# Shaping a small helical binder for ribosomal protein uL24

Let's begin with an arginine. It sits in a loop of our target, large ribosomal subunit protein uL24 from Clavibacter sepedonicus, and offers a partner a positive charge, hydrogen-bond donors and a long side chain to lean against.

Here is the target: MANIKKGDLVQVITGRTQAKGGDRGKQGRVLSVLVERNRVVVEGVNFVTKHVRVGQTQRGSKTGGIETVEAPIHISNVALVDPESKKPTRVGFRTETVEKDGVSKTVRVRYAKKSGKDL

And here is our starting binder, 82 residues long: EDEDFYLDMLEVLQDARDEAVEALEAGDREAFRRKAKEALERASKKFGKSKELVKSKARAFRKEADGSLDPETKLFFDFVIQ

Predicted starting complex, target first:
């Protein structure tokens, strides 16, 4: 499974289509990664209703109540988006050696298999 | 190489599920099952892969995403795998 990181552009590849009230086909940036649960929060995806504690503004008006927020989804529901084609892609990996402060380090670079572009 | 078609295969199978859902909503579970088997045949032909390979990938997807799939998708993929 590709390592999904915060800020990655992903597409929902599972579930009902948007015409049927689902999220399949939506693209969004990863807002957070819940590594221990293999889940991600994706902007604009998997909205749920949340009860938010009521607060007050500086003018004394009440805020809060019921809000919609993005809930986590399992990483198997998304695929990384190829930056060139803008379509979901499989991810490849390569190892590169880079120098940082005179020390050689090995890094793993993710790339879109569809276009070959780095992710 | 067996991952080459995974994303495209999922799209084909889920599009077929979308076409089949009307049969399930009409109570025609057998028609829904037939459409799942037809989708398996279509995916196998389209990608030049054996039905067993398509089932294997569908099974992997079904197992990994079990807690997040809607009931119609779960049932469709169970029939594809069957």
């Amino acid at each position: 499974m590709a390592n999904i990181k915060k800020g990655d552009l992903v597409q929902v590849i599972t579930g009902r289509t948007q015409a049927k009230g689902g999220d399949r086909g939506k693209q969004g940036r990863v807002l957070s990664v819940l590594v221990e649960r293999n889940r991600v929060v994706v902007e604009g995806v998997n909205f749920v209703t949340k009860h938010v504690r009521v607060g007050q503004t500086q003018r004394g008006s009440k805020t809060g109540g019921i809000e919609t927020v993005e809930a986590p989804i399992h990483i198997s529901n998304v695929a990384l988006v190829d930056p060139e084609s803008k379509k979901p892609t499989r991810v490849g990996f390569r190892t590169e050696t880079v120098e940082k402060d005179g020390v050689s380090k090995t890094v793993r670079v993710r790339y879109a298999k569809k276009s070959g572009k780095d992710l | 190489e067996d991952e080459d078609f995974y994303l495209d295969m999922l799209e084909v199978l889920q599009d077929a599920r979308d076409e089949a859902v009307e049969a399930l909503e009409a109570g025609d579970r057998e028609a829904f099952r037939r459409k799942a088997k037809e989708a398996l045949e279509r995916a196998s032909k389209k990608f030049g892969k054996s039905k067993e390979l398509v089932k294997s990938k569908a099974r992997a997807f079904r197992k990994e995403a079990d807690g997040s799939l809607d009931p119609e998708t779960k049932l469709f993929f169970d029939f594809v795998i069957q």

All the structures, and every verdict on whether an edit helps, hurts or preserves binding, are computed rather than measured.

Our arginine is target Arg24. In the starting model it forms salt bridges with Asp15 and Asp18 on the binder's first helix. Earlier in that helix, binder Leu7 rests against target Ala79, Pro88 and Thr89, while the binder's third helix lies by target Thr14 and Ser76. Every edit is to the binder, and each variant starts from the best design so far.

## 1. Positions 61, 64 and 72

The first variant changes phenylalanine 61 to serine, glutamate 64 to leucine and glutamate 72 to isoleucine. The predicted outcome is a less stable complex.

Beforehand, Phe61 and Glu64 on the binder's third helix touch target Thr14 and Ser76, respectively, and Glu72 on its fourth helix pairs with target Arg16. Afterward, the binder cannot be placed reliably. Losing an aromatic surface or a charge pair could be responsible. We keep the starting design.

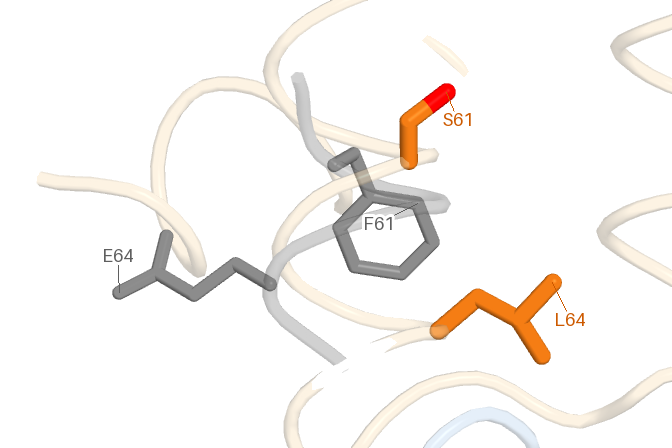
Glutamate 64 to leucine and phenylalanine 61 to serine, with the old binder overlaid on the new pose, old side chains gray and new ones orange; target residues, blue elsewhere, are too distant to draw. Throughout, dashed lines are the polar contacts of just the one model drawn; the description keeps to bonds found in a majority of the models.

## 2. Positions 4, 11 and 65

Upon changing aspartate 4 to glutamine, glutamate 11 to aspartate and alanine 65 to glutamate, the complex is predicted to form less readily.

In the starting binder, Asp4 has no steady partner, Glu11 grazes target Arg24, and Ala65 grazes target Ser76. The variant's placement is uncertain, and such faint contacts don't explain the loss. We drop these edits.

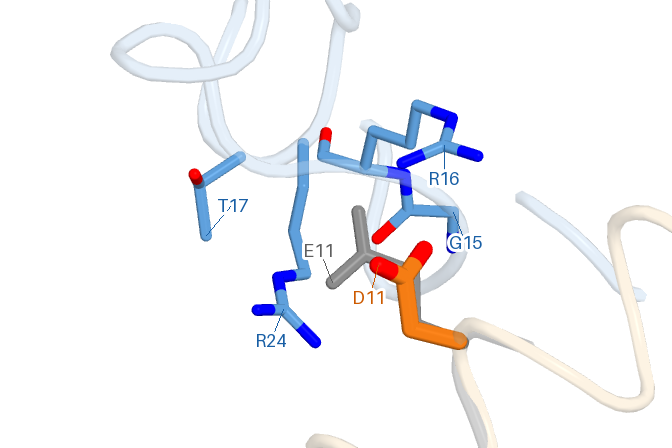
Glutamate 11 to aspartate, with the old binder overlaid on the new pose, near target Gly15, Arg16, Thr17 and Arg24.

## 3. Positions 3, 21 and 65

With the edits glutamate 3 to glutamine, valine 21 to glycine and alanine 65 to leucine, the binder is expected to bind less well than the best design so far.

Binder Glu3 originally leans on target Arg90, while Val21 and Ala65 only brush the target. Again, no trustworthy arrangement emerges. Glycine may loosen the first helix, or leucine may crowd target Ser76. The starting design stays.

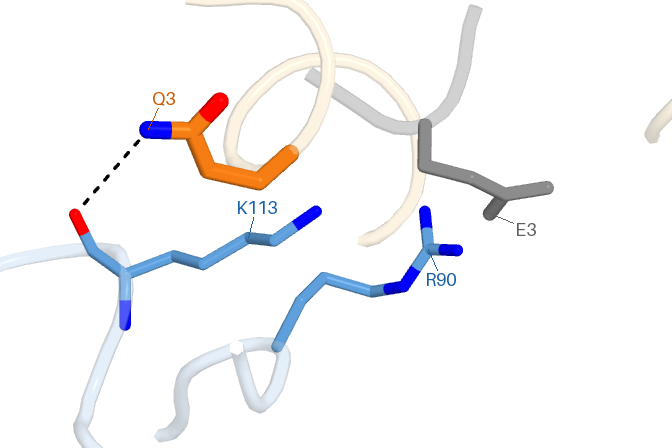
Glutamate 3 to glutamine, with the old binder overlaid on the new pose, near target Arg90 and Lys113.

## 4. Position 7

Changing leucine 7 to phenylalanine shifts predicted binding favorably.

The leucine, on the first helix, meets target Ala79, Pro88 and Thr89. Phenylalanine keeps those neighbors and also reaches target Ile13 and Arg90. Its broad ring probably covers this largely nonpolar patch more fully. Because the edit comes alone, we can credit it, and we carry it forward.

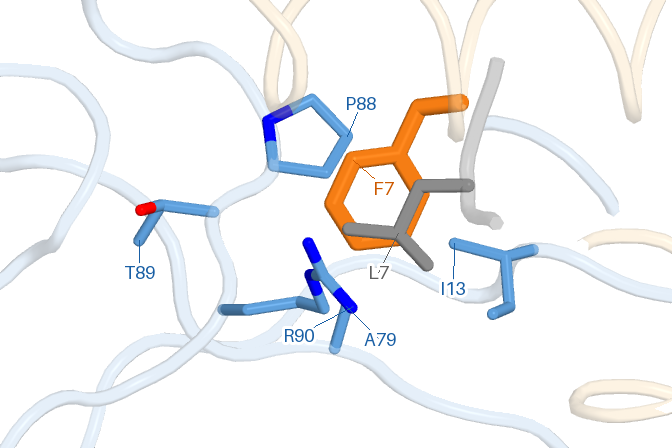
Leucine 7 to phenylalanine among target Ile13, Ala79, Pro88, Thr89 and Arg90.

## 5. Position 11

Next comes glutamate 11 to aspartate on its own. The computed outcome is a more stable complex.

In the binder carrying Phe7, either acid forms a salt bridge with target Arg24, so the contacts alone don't explain the gain. Perhaps the shorter side chain gives up less freedom when it pairs. Notice that this edit also appears in variant 2, on a different background: a losing group can contain a useful edit. We keep it.

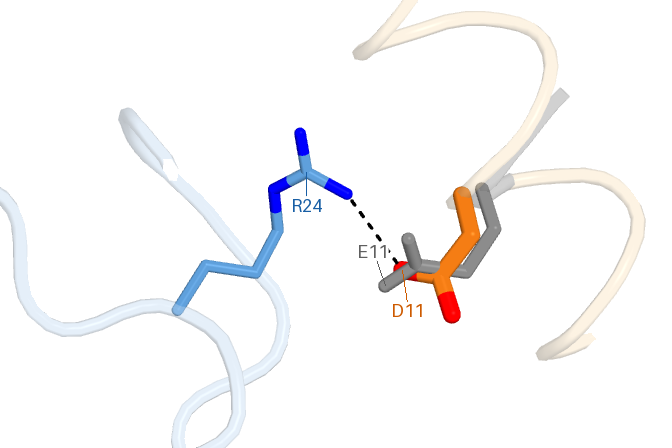
Glutamate 11 to aspartate beside target Arg24.

## 6. Positions 14, 30 and 68

Upon changing glutamine 14 to tyrosine, glutamate 30 to alanine and serine 68 to glycine, the complex is predicted to form slightly more readily.

Binder Gln14 hydrogen-bonds to the backbone of target Ile13 and Gly15. Tyrosine gives up those bonds and lies against target Thr14, Gly15 and Arg24. In a binder loop, Ser68 by now touches target His74 and bonds to target Ser76, whereas glycine only skims them. Position 30 has no lasting contact either way.

Elsewhere, binder Asp11 gains a backbone hydrogen bond to target Arg24, and binder Arg17 loses its bond to target Gly15. We can't assign the small gain to any one edit, and all three go forward.

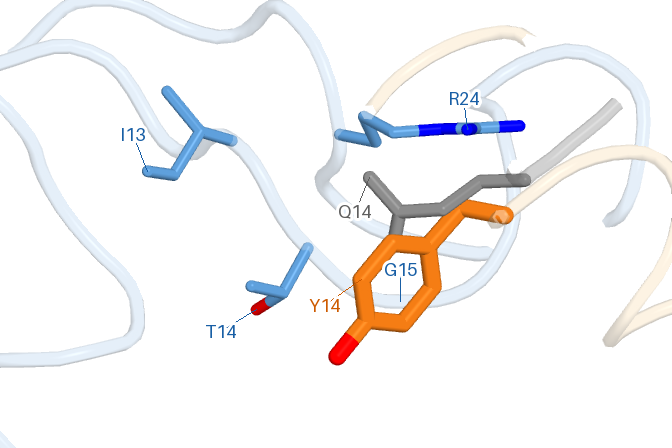
Glutamine 14 to tyrosine beside target Ile13, Thr14, Gly15 and Arg24.

## 7. Positions 4, 65 and 67

With aspartate 4 to glutamate, alanine 65 to asparagine and glycine 67 to glutamine, the binder is greatly impaired in predicted binding.

Locally, little happens. Position 4 keeps its salt bridge to target Lys114, position 65 sits more snugly against target Ser76, and position 67 still brushes target His74. Farther off, binder Phe61 leaves target Thr14, and binder Asp11 loses its backbone bond. The loop may need a shape that glycine adopts easily, but that is an inference. We discard the variant.

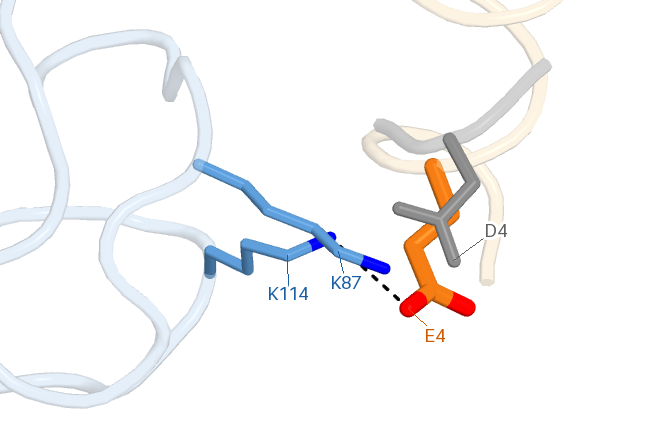
Aspartate 4 to glutamate near target Lys87 and Lys114.

## 8. Positions 15, 65 and 67

Changing aspartate 15 to tyrosine, alanine 65 to serine and glycine 67 to asparagine shifts modelled binding sharply for the worse.

Binder position 15 trades its salt bridge with target Arg24 for contact with target Thr17, and binder Asp18 loses its bridge too. Positions 65 and 67 remain at the fringe. Weaker charge pairing is a plausible cause, although the loop glycine is also gone. None of this is kept.

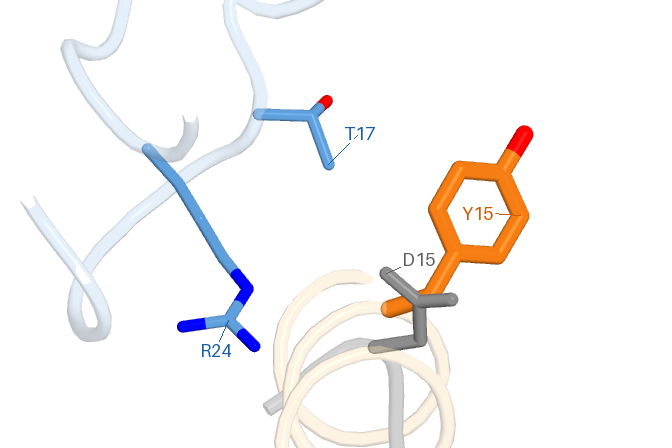
Aspartate 15 to tyrosine near target Thr17 and Arg24.

## 9. Positions 3, 7 and 11

Now take glutamate 3 to aspartate, phenylalanine 7 to valine and aspartate 11 to tryptophan. The predicted outcome is a much less stable complex.

Valine reaches only Ile13 and Pro88 in the target's patch. Tryptophan lies against target Arg24 and Gly25 but cannot form a salt bridge. Binder Asp3 still touches target Arg90, without the earlier charge pair or backbone bond. Neighboring binder acids take up that arginine, apparently without making up the losses. We set the variant aside.

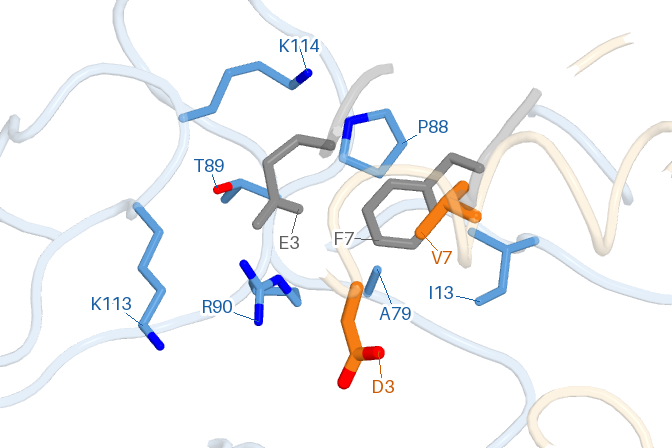
Phenylalanine 7 to valine and glutamate 3 to aspartate, with target residues including Ile13, Pro88 and Arg90.

## 10. Positions 1, 2 and 3

Upon changing glutamate 1 to aspartate, aspartate 2 to glutamate and glutamate 3 to aspartate, the complex is expected to form a little more readily.

Binder position 1, previously unengaged, now pairs with target Lys114, and position 2 just reaches target Arg90. Position 3 keeps its bridge to that arginine but loses the backbone bond and its contact with the lysine. Net charge is unchanged, so the gain may reflect where the charges sit. All three edits stay.

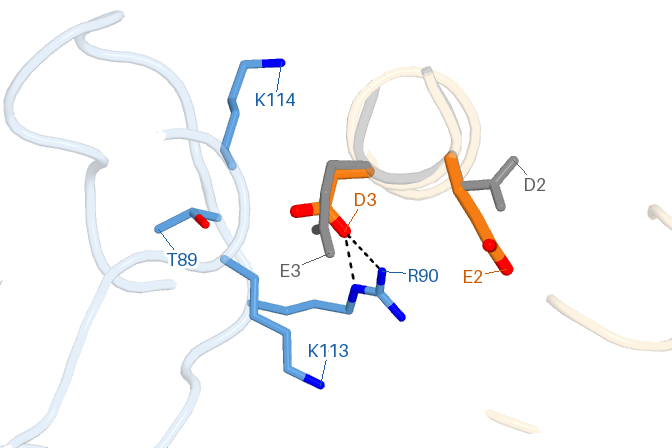
Glutamate 3 to aspartate and aspartate 2 to glutamate near target Thr89, Arg90, Lys113 and Lys114.

## 11. Positions 14, 15 and 67

With tyrosine 14 to methionine, aspartate 15 to phenylalanine and glycine 67 to tyrosine, the binder falls far below the best design so far in predicted binding.

The old tyrosine lies along the target loop, the aspartate pairs with target Arg24, and the glycine skims target His74. The new placement is too uncertain to read. As in variant 8, the acid and the glycine disappear together, and either could matter. We reject these edits.

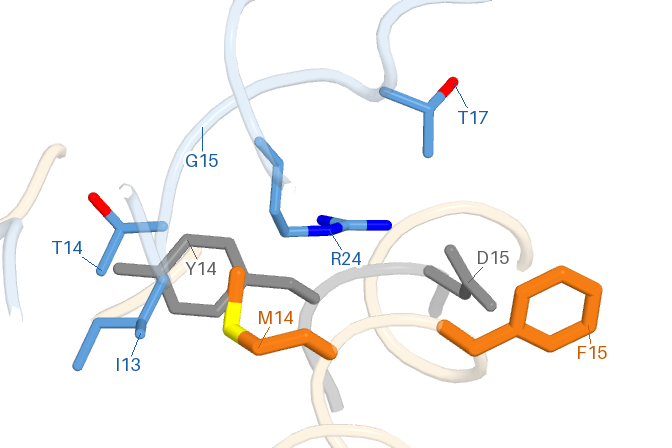
Tyrosine 14 to methionine and aspartate 15 to phenylalanine near target Ile13, Thr14, Gly15, Thr17 and Arg24.

## 12. Positions 15, 31 and 61

Changing aspartate 15 to threonine, alanine 31 to glutamate and phenylalanine 61 to arginine gives a large unfavorable shift in computed binding.

Threonine offers target Arg24 a hydrogen bond in place of a salt bridge. Binder position 61 leaves target Thr14 and bonds to the backbone of target Ser76, while position 31 stays out of contact. Binder Asp1 also loses its bridge. Removing an acid and adding an arginine probably suits this positive surface poorly. The variant is dropped.

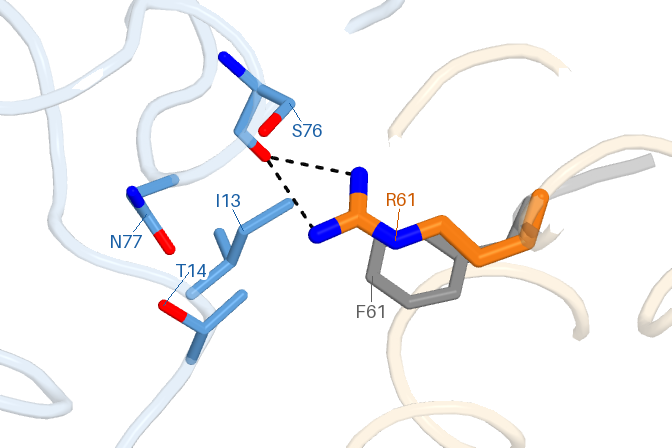
Phenylalanine 61 to arginine near target Ile13, Thr14, Ser76 and Asn77.

## 13. Positions 35, 40 and 52

Here we have lysine 35 to isoleucine, leucine 40 to alanine and glutamate 52 to serine. The predicted stability of the complex is about the same.

These positions, on the second and third helices, make no sustained contact with the target before or after. Some contacts shift elsewhere, with little apparent net effect. We don't adopt the edits.

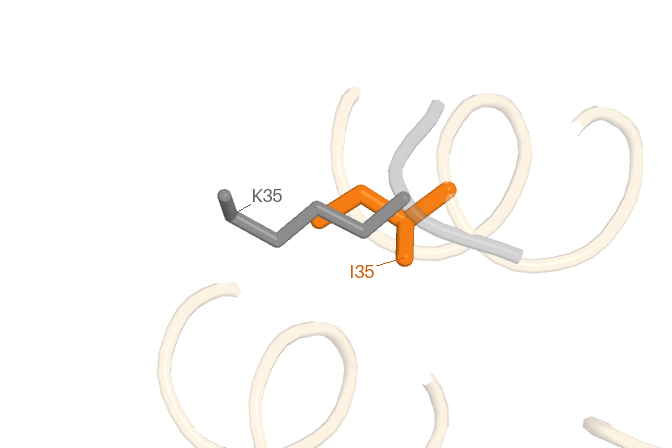
Lysine 35 to isoleucine, with no target residue near enough to draw.

## 14. Position 49

Upon changing lysine 49 to arginine, the complex is predicted to form about as readily.

This loop position keeps its charge and remains off the interface. Binder Tyr6 gains contact with target Arg90, while binder Asp18 loses its bridge to target Arg24, suggesting that this bridge is not essential. The lysine stays.

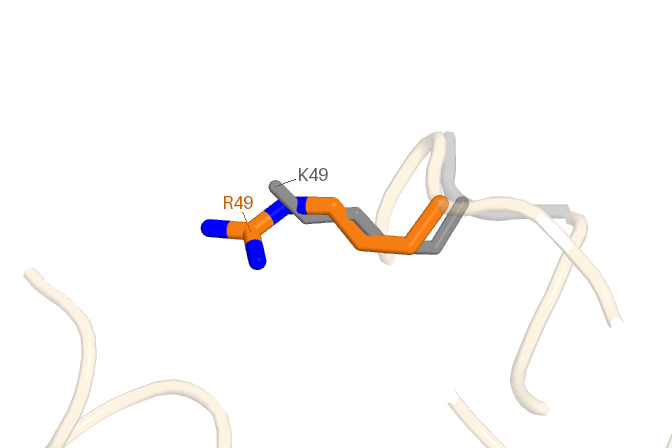
Lysine 49 to arginine, with no target residue near enough to draw.

## 15. Positions 2, 3 and 14

With glutamate 2 to glutamine, aspartate 3 to glutamine and tyrosine 14 to glutamine, the binder is slightly improved in predicted binding.

Binder position 2 loses its faint contact. Position 3 gives up its salt bridge to target Arg90, but bonds to that residue's backbone and reaches target Lys113 and Lys114. Binder Gln14 recovers its bonds to the backbone of target Ile13 and Gly15. Binder Arg17 bonds to target Gly15 again, and the backbone of binder Gly68 engages target Asn77, though binder Asp11 loses its backbone bond. The added hydrogen bonds may just outweigh the losses. We keep all three edits.

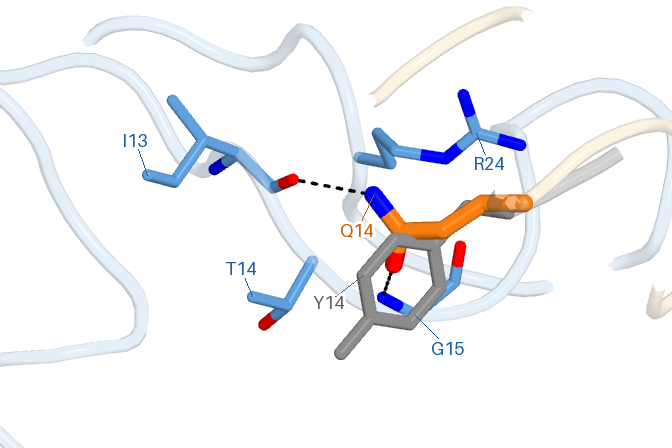
Tyrosine 14 to glutamine beside target Ile13, Thr14, Gly15 and Arg24.

## What this target wants

Variant 15 is the best design overall. It is predicted to bind far better than the start, with moderate confidence in its modelled interface.

Here is its sequence: DQQDFYFDMLDVLQDARDEAVEALEAGDRAAFRRKAKEALERASKKFGKSKELVKSKARAFRKEADGGLDPETKLFFDFVIQ

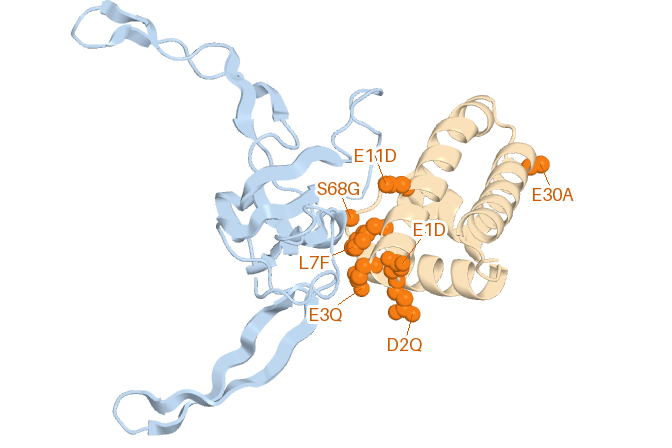
The whole final complex, with the target pale blue, the binder pale orange and side chains that differ from the start as orange spheres.

The predictions favor an interface carried by the binder's first helix. The clearest preferences, each isolated by a single edit, are a broad phenylalanine at position 7, against the target patch around Ile13 and Pro88, and a short aspartate at 11, facing target Arg24. Binder Asp15 and Asp18 complete that acidic cluster, and binder Asp4 pairs with target Lys114.

At binder positions 3 and 14, the predictions lean toward glutamines that bond to the target backbone, although acids at 3 and tyrosine at 14 also appear in improved designs. Beyond the first helix, binder Phe61 and the backbone of Gly68 provide support.

Finally, the predictions argue against shrinking position 7, removing the acids at 11 or 15, or replacing binder Phe61 or Gly67. Each of those warnings comes from combined edits, so the cost of any one alone remains uncertain.